# Side-chain swaps in a nanobody against a Treponema CheW-like protein

Exposed β-strands pose a mixed chemical problem: greasy side chains sit beside charged ones, and any polar group that a binder strips of water needs a new partner. This nanobody faced such a surface on a CheW-like domain-containing protein from Treponema.

Target: MLENKQTQDSYFSFKLSSVMFSLPVKYVREVFEFEKITPIPNSLAYLKGVMNVRGNVVSIADFRMLFGFECSDDLKGTQIIIMEIPRAGGEKPFPLGIIADSVDVVSPLNLISAESKAYGITEDKAKFVSAVARRDDEFILVLNPEKILEFIESDVSRAVDLLALGRQI

Starting nanobody: QVQLVESGGGLVQSGDSLRLSCTASGRTQFIKSMGWYRQAPGKRRELVADIKSSGKANYADSVKGRFTISRDNTKDTVYLQMNSLKPEDTAVYYCNAKDYIKGGEYWGKGTQVTVSS

Folding the sequences together gives this model.
């Protein structure tokens, strides 16, 4: 109990637009440079498409759009972060990819007692941020991927299902 | 942290082939490229080939057309197929990995390849 091997949770930091975010490393399955995603016709703007990841179809969401940030249509030079997100009712984590404008480091973070609204997140999006951290002289918003998935899961699942039916038809 | 383990080196004759392998373990989800460097006695370590997570490969001019880098479906193991070996290919071959973490670079202990005339 005293010997968590000096584990503080490690966090993977990255930028969405100009804002520094992070998430616990336990959610991160893999990181790619952006190459190609298959668009989903008539989907929500933040659902950019799907990728084949090791034989599995994974939806790619643009959280910059979800948070209402300014973002470029040109995805060259961005990274795709593949997450595996635990679900209460599911036996397997839900795979979800997100677009990052840049990646930074994996490090422990000093979580501070501060509300995300003070850092440019609107009230209706505050639930998607679980904590604020400080590193040197910058602030980092810690994502809550499980809360985000609760909000978007049906849309993501429907888009994948429609794409699969289209390929069969 | 990432650990790299090489295998497949040895002594061969000019014109022979060898296949090297390197397996990464540990926190491998952040690796952006893996590859091979070599160092002959009295020479600087030089890039031989590398492959990005996207599958894009780069080769040194001295090995193009003779060497092929590839990796398995897990992306944790890379291979270097070395064909038409020459005595000047004699060196210690080191596996290398770079990750998306600033300053993240990892090296294997190396495996000797010796090509006799």
């Amino acid at each position: 109990m005293l010997e968590n091997k000096q584990t503080q949770d490690s966090y993977f930091s990255f930028k969405l637009s100009s804002v520094m975010f992070s998430l616990p490393v336990k959610y991160v399955r893999e990181v790619f440079e952006f190459e190609k995603i298959t668009p989903i016709p008539n989907s929500l703007a933040y659902l950019k498409g799907v990728m084949n990841v090791r034989g599995n179809v994974v939806s790619i969401a643009d959280f910059r759009m979800l948070f209402g940030f300014e973002c470029s249509d040109d995805l060259k030079g961005t990274q795709i972060i593949i997450m595996e997100i635990p679900r209460a009712g599911g036996e397997k984590p839900f795979p979800l990819g997100i677009i990052a404008d840049s990646v930074d480091v994996v490090s422990p973070l000093n979580l501070i007692s501060a509300e995300s609204k003070a850092y440019g997140i609107t009230e209706d999006k505050a639930k998607f941020v679980s904590a604020v951290a400080r590193r040197d002289d910058e602030f980092i918003l810690v994502l809550n991927p499980e809360k985000i998935l609760e909000f978007i899961e049906s849309d993501v699942s429907r888009a994948v299902d429609l794409l699969a039916l289209g390929r069969q038809i | 942290q990432v650990q790299l383990v090489e295998s497949g080196g040895g002594l061969v004759q000019s014109g022979d082939s060898l296949r090297l392998s390197c397996t990464a373990s540990g926190r491998t989800q952040f690796i952006k490229s893996m590859g091979w460097y070599r160092q002959a006695p009295g020479k600087r370590r030089e890039l031989v080939a590398d492959i990005k997570s996207s599958g894009k490969a780069n080769y040194a001019d001295s090995v193009k057309g003779r060497f092929t880098i590839s990796r398995d479906n897990t992306k944790d193991t890379v291979y270097l197929q070395m064909n038409s070996l020459k005595p000047e290919d004699t060196a210690v071959y080191y596996c290398n990995a770079k990750d998306y973490i600033k300053g993240g670079e990892y090296w294997g202990k190396g495996t000797q390849v010796t090509v006799s005339s």

All structures and binding changes here were computed, not measured. Numbering runs sequentially along each chain, with no antibody scheme.

## A to T at position 57

This CDR2 swap left predicted affinity about where it was. Neither version had a reliable placement on the target to interpret, and the starting nanobody remained the baseline.

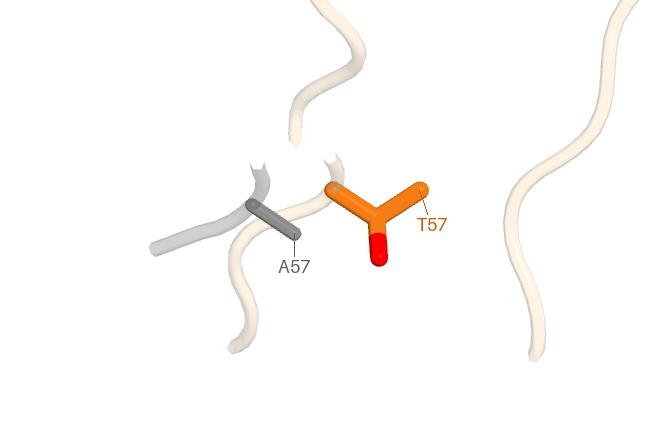
A to T at position 57, old side chain gray and new orange, with no target residue (blue in close-ups) near enough to draw. Each close-up shows one of several predicted models, with close polar atoms joined by dashes; the discussion ignores those that don't recur across predictions.

## Q to K at position 29, S to H at position 54

Given these CDR1 and CDR2 swaps, the design was expected to fall short of the baseline. Its placement stayed uncertain, so contacts offered no explanation.

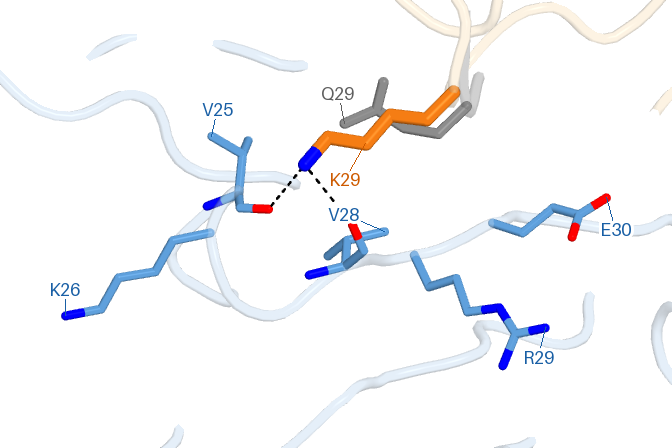
Q to K at position 29, with target V25, K26, V28, R29 and E30.

## Q to R at position 29, Y to Q at position 100

With these CDR1 and CDR3 swaps, the binder was predicted to underperform the baseline. Again, no trustworthy complex emerged to show why.

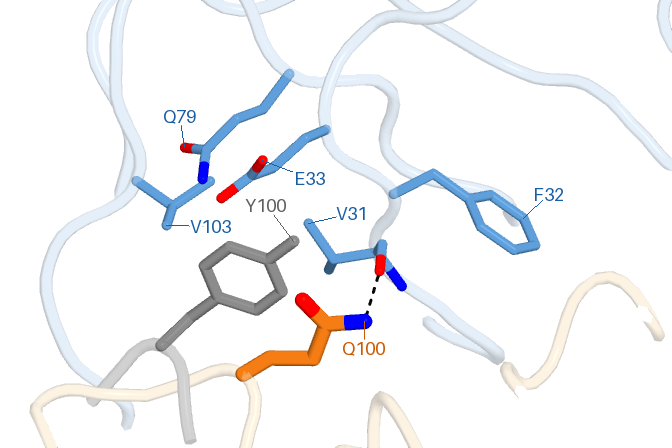
Y to Q at position 100, with target V31, F32, E33, Q79 and V103.

## S to H at position 53, I to L at position 101

Modelled binding improved greatly, making this design the baseline. A well-defined complex appeared, in which H53 in CDR2 hydrogen-bonded to target E30 and lay against target F32. L101 in CDR3 nestled against target F12, D104, V105 and V106. Histidine's longer reach, leucine's different branching or both may have helped.

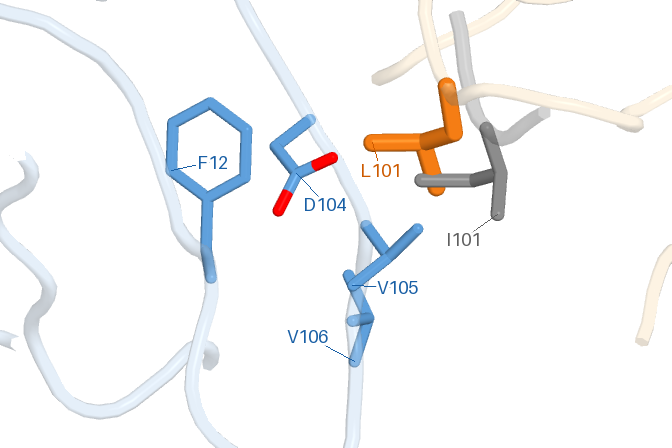
I to L at position 101, with target F12, D104, V105 and V106.

## F to Y at position 30

The prediction for this CDR1 swap was reduced binding. Binder F30 had sat among target F12, V25, V28, V31 and V106, whereas the tyrosine design could not be placed reliably. That hydrophobic cluster probably offered the added hydroxyl little compensation for lost water.

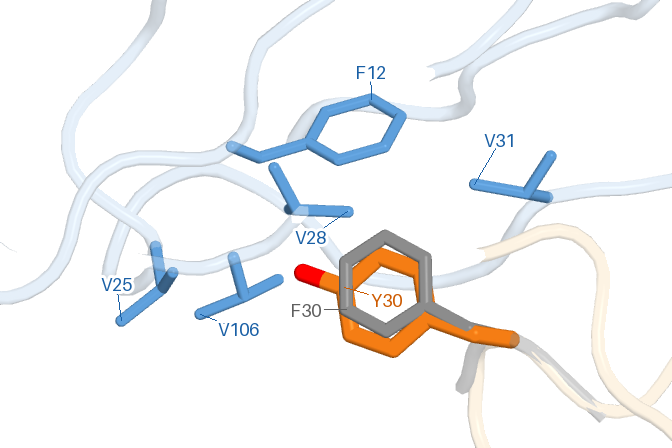
F to Y at position 30, with target F12, V25, V28, V31 and V106.

## Y to F at position 100

The binder with this swap was predicted to outbind the baseline, and replaced it. Y100 had touched target V31, F32, Q79 and V103 and hydrogen-bonded to the target's E33 backbone. F100 gave up that bond and the V103 contact, resting against target V31, F32, E33 and Q79. Perhaps the hydrogen bond had not repaid the cost of desolvating the hydroxyl.

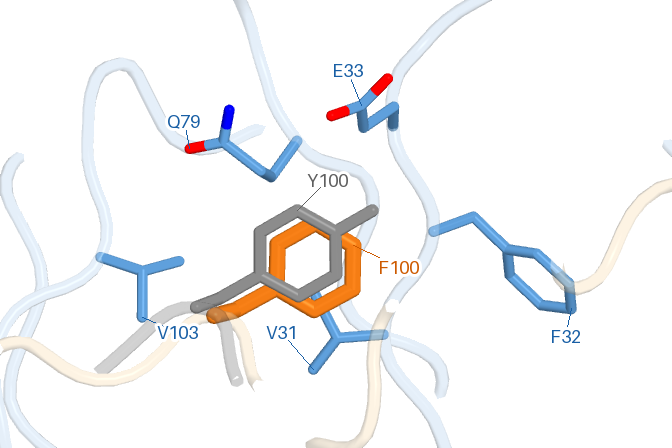
Y to F at position 100, with target V31, F32, E33, Q79 and V103.

## F to M at position 30, F to L at position 100

These swaps sharply weakened predicted affinity. Both binder rings had contacted target V31 and its surroundings, and without them no dependable complex formed. The replacements were still hydrophobic, suggesting that ring size or shape mattered at one position or both.

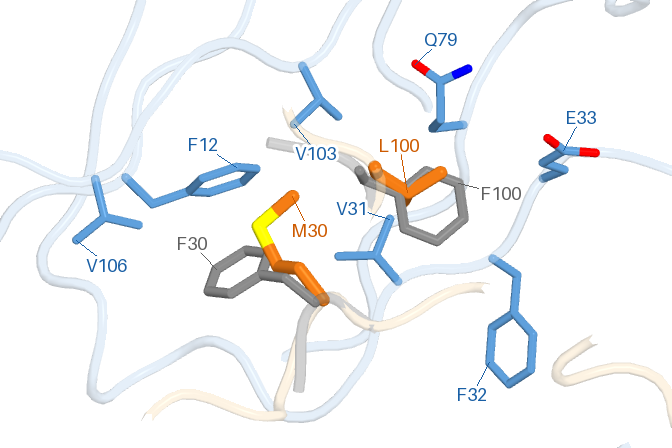
F to L at position 100 and F to M at position 30, overlaid on the earlier design's pose, with target residues including F12, V31, F32 and V106.

## F to V at position 30, K to N at position 102

This design was expected to fall far short of the baseline, and its placement was uncertain. Binder K102 in CDR3 had made a salt bridge and a backbone hydrogen bond with target D104. Asparagine removed the charge, while valine was probably too small to fill the space left by binder F30. Their effects could not be separated.

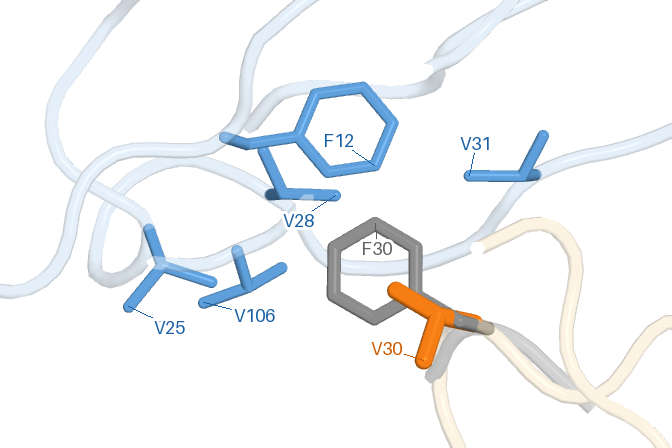
F to V at position 30, with target F12, V25, V28, V31 and V106.

## H to V at position 53, L to M at position 101

With these swaps, the modelled binder underperformed the baseline by a wide margin. V53 still touched target F32 but lost the hydrogen bond to target E30. M101 kept target V105 and V106 but lost F12. Binder K102 also lost its salt bridge and backbone bond to target D104, suggesting a wider disturbance of CDR3.

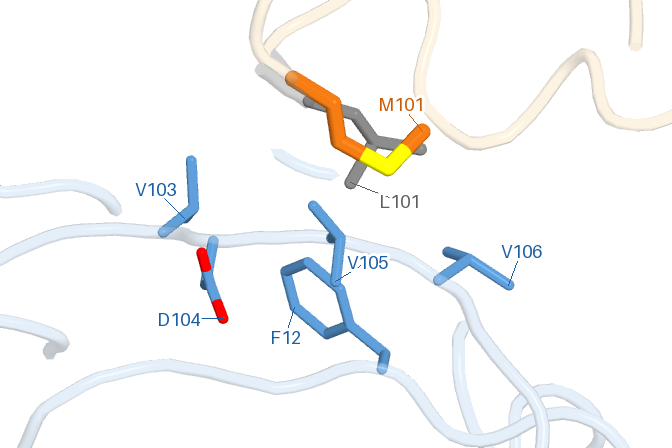
L to M at position 101, with target F12 and V103 through V106.

## F to A at position 100, L to A at position 101

Computed binding was severely impaired, and no clear binding mode remained. Methyl groups presumably could not replace the packing of binder F100 around target F32, or of binder L101 around target F12 and V106.

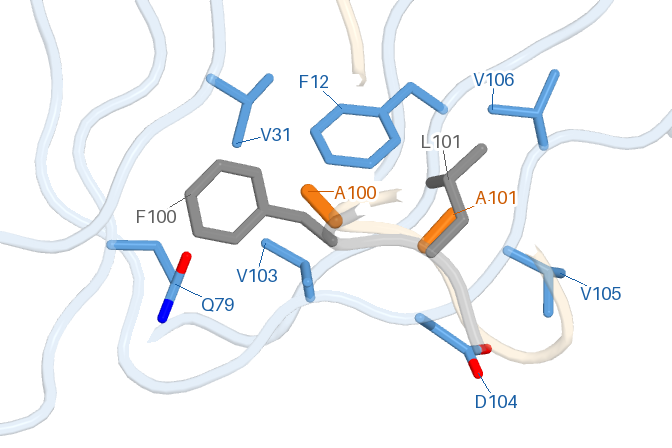
F to A at position 100 and L to A at position 101, with target residues including F12, V31, Q79 and V106.

## H to N at position 53, K to N at position 102

The prediction here was enhanced binding, and both swaps entered the baseline. Like histidine, N53 hydrogen-bonded to target E30 and touched target F32. It added a hydrogen bond to the target's V31 backbone and another from its own backbone to target R54. N102 lost lysine's salt bridge and packing with target D104 but kept the backbone bond.

The new bonds may have outweighed those losses and the approach of binder framework R71 to the similarly charged target R54, though neither swap was tested alone.

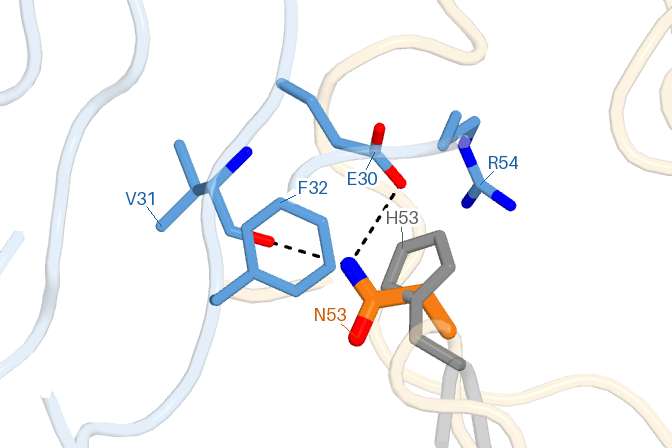
H to N at position 53, with target E30, V31, F32 and R54.

## L to K at position 101

This swap greatly weakened predicted affinity. Leucine had covered target F12, V105 and V106, whereas lysine only grazed target D104, probably because its charge suited the greasy patch poorly. Binder R27 gained a hydrogen bond to target S10, but binder K32 lost contact with target E33.

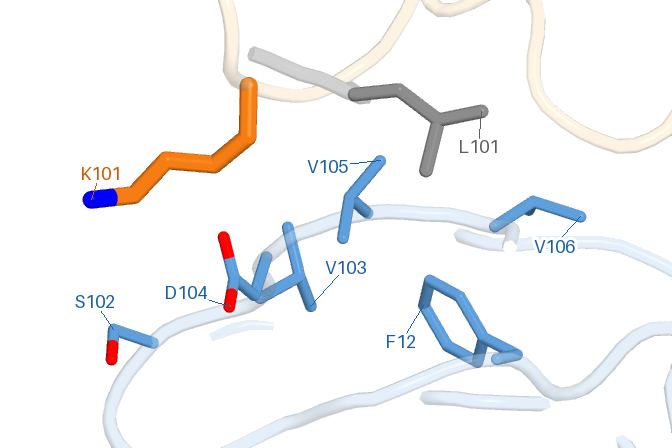
L to K at position 101, with target F12 and S102 through V106.

## N to S at position 53, F to L at position 100

Given these swaps, the design was expected to trail the baseline badly, and it had no convincing placement. Serine may have been too short to reach target E30, and leucine may have fitted less well than a ring against target V31 and F32.

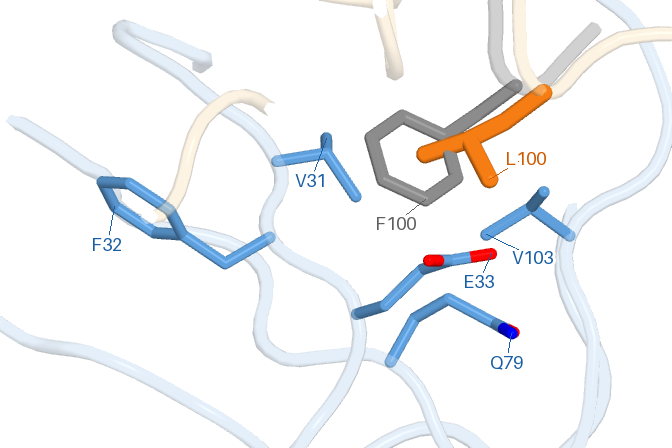
F to L at position 100, with target V31, F32, E33, Q79 and V103.

## F to Y at position 30, N to R at position 53

With this pair, the binder was predicted to perform far below the baseline. Y30 stayed in the hydrophobic cluster but lost target V25. R53 traded asparagine's hydrogen bonds for a salt bridge to target E30, bringing positive charge near target R54. That repulsion, the added hydroxyl or both may have outweighed the bridge and a new hydrogen bond from binder S54 to target E35.

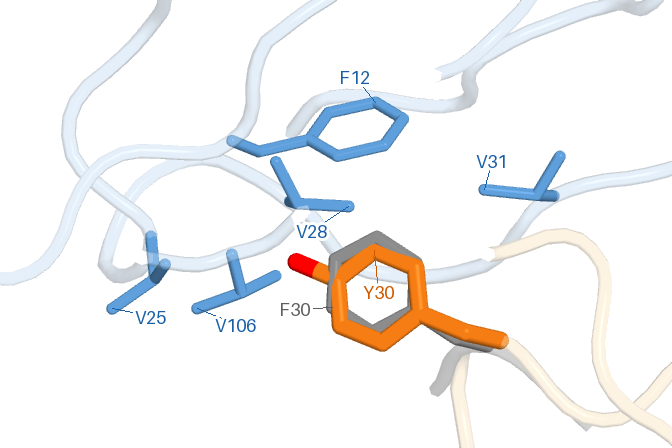
F to Y at position 30, with target F12, V25, V28, V31 and V106.

## Q to L at position 29, N to H at position 102

Modelled binding dropped steeply. L29 still lay against target V28 and R29 but lost glutamine's backbone pairing with target V31. H102 kept its backbone bond to target D104, while binder N53 lost its bonds to target E30 and R54. Either swap could have shifted the loops.

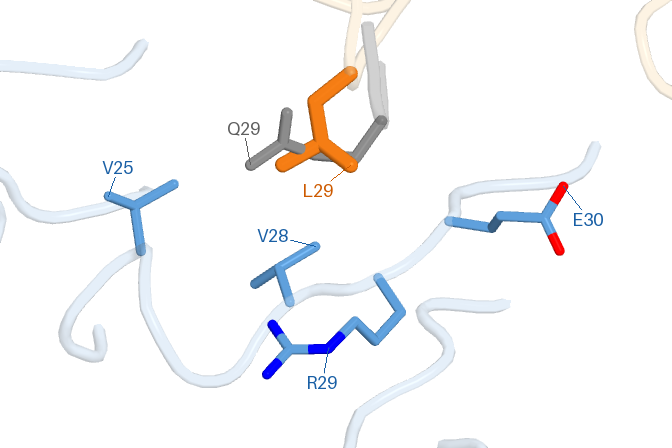
Q to L at position 29, with target V25, V28, R29 and E30.

## N to S at position 53, F to Y at position 100

The binder with these reversions was predicted to be much weaker than the baseline. S53 only brushed target F32, with none of asparagine's hydrogen bonds, while Y100 regained target V103 and the bond to the target's E33 backbone.

Binder K32 and K52 lost their respective packing and salt bridge with target E33. Target R54 gained a bond to the binder's N73 backbone and was no longer near binder R71, but that apparently could not compensate.

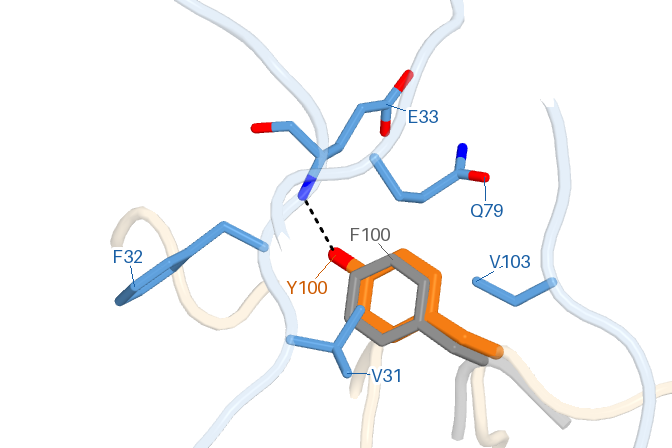
F to Y at position 100, with target V31, F32, E33, Q79 and V103.

## The resulting nanobody and the target's preferences

The best design carried S to N at position 53, Y to F at position 100, I to L at position 101 and K to N at position 102. It was predicted to bind far better than the start, through a confidently modelled interface.

Final nanobody: QVQLVESGGGLVQSGDSLRLSCTASGRTQFIKSMGWYRQAPGKRRELVADIKNSGKANYADSVKGRFTISRDNTKDTVYLQMNSLKPEDTAVYYCNAKDFLNGGEYWGKGTQVTVSS

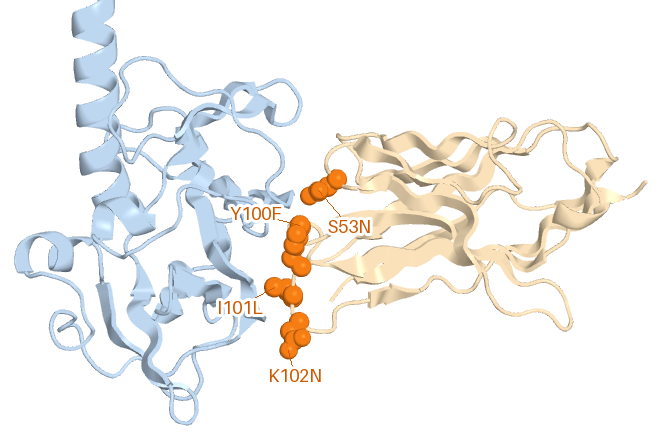
The final complex, target pale blue and binder pale orange, with side chains that differ from the start as orange spheres.

The predictions favored three hydrophobic binder anchors: F30 among target F12 and nearby valines, F100 against target V31 and F32, and L101 on target F12, V105 and V106. Beside these, they favored a compact, neutral hydrogen-bonding residue at binder position 53, with asparagine doing best when paired with N102. Binder Q29 and N102 supplied backbone bonds to target V31 and D104, and binder K52 formed a salt bridge with target E33.

They disfavored hydroxyls on the two anchor rings, charge at position 101 and every combination that removed an anchor ring or put serine, valine or arginine in place of histidine or asparagine at position 53.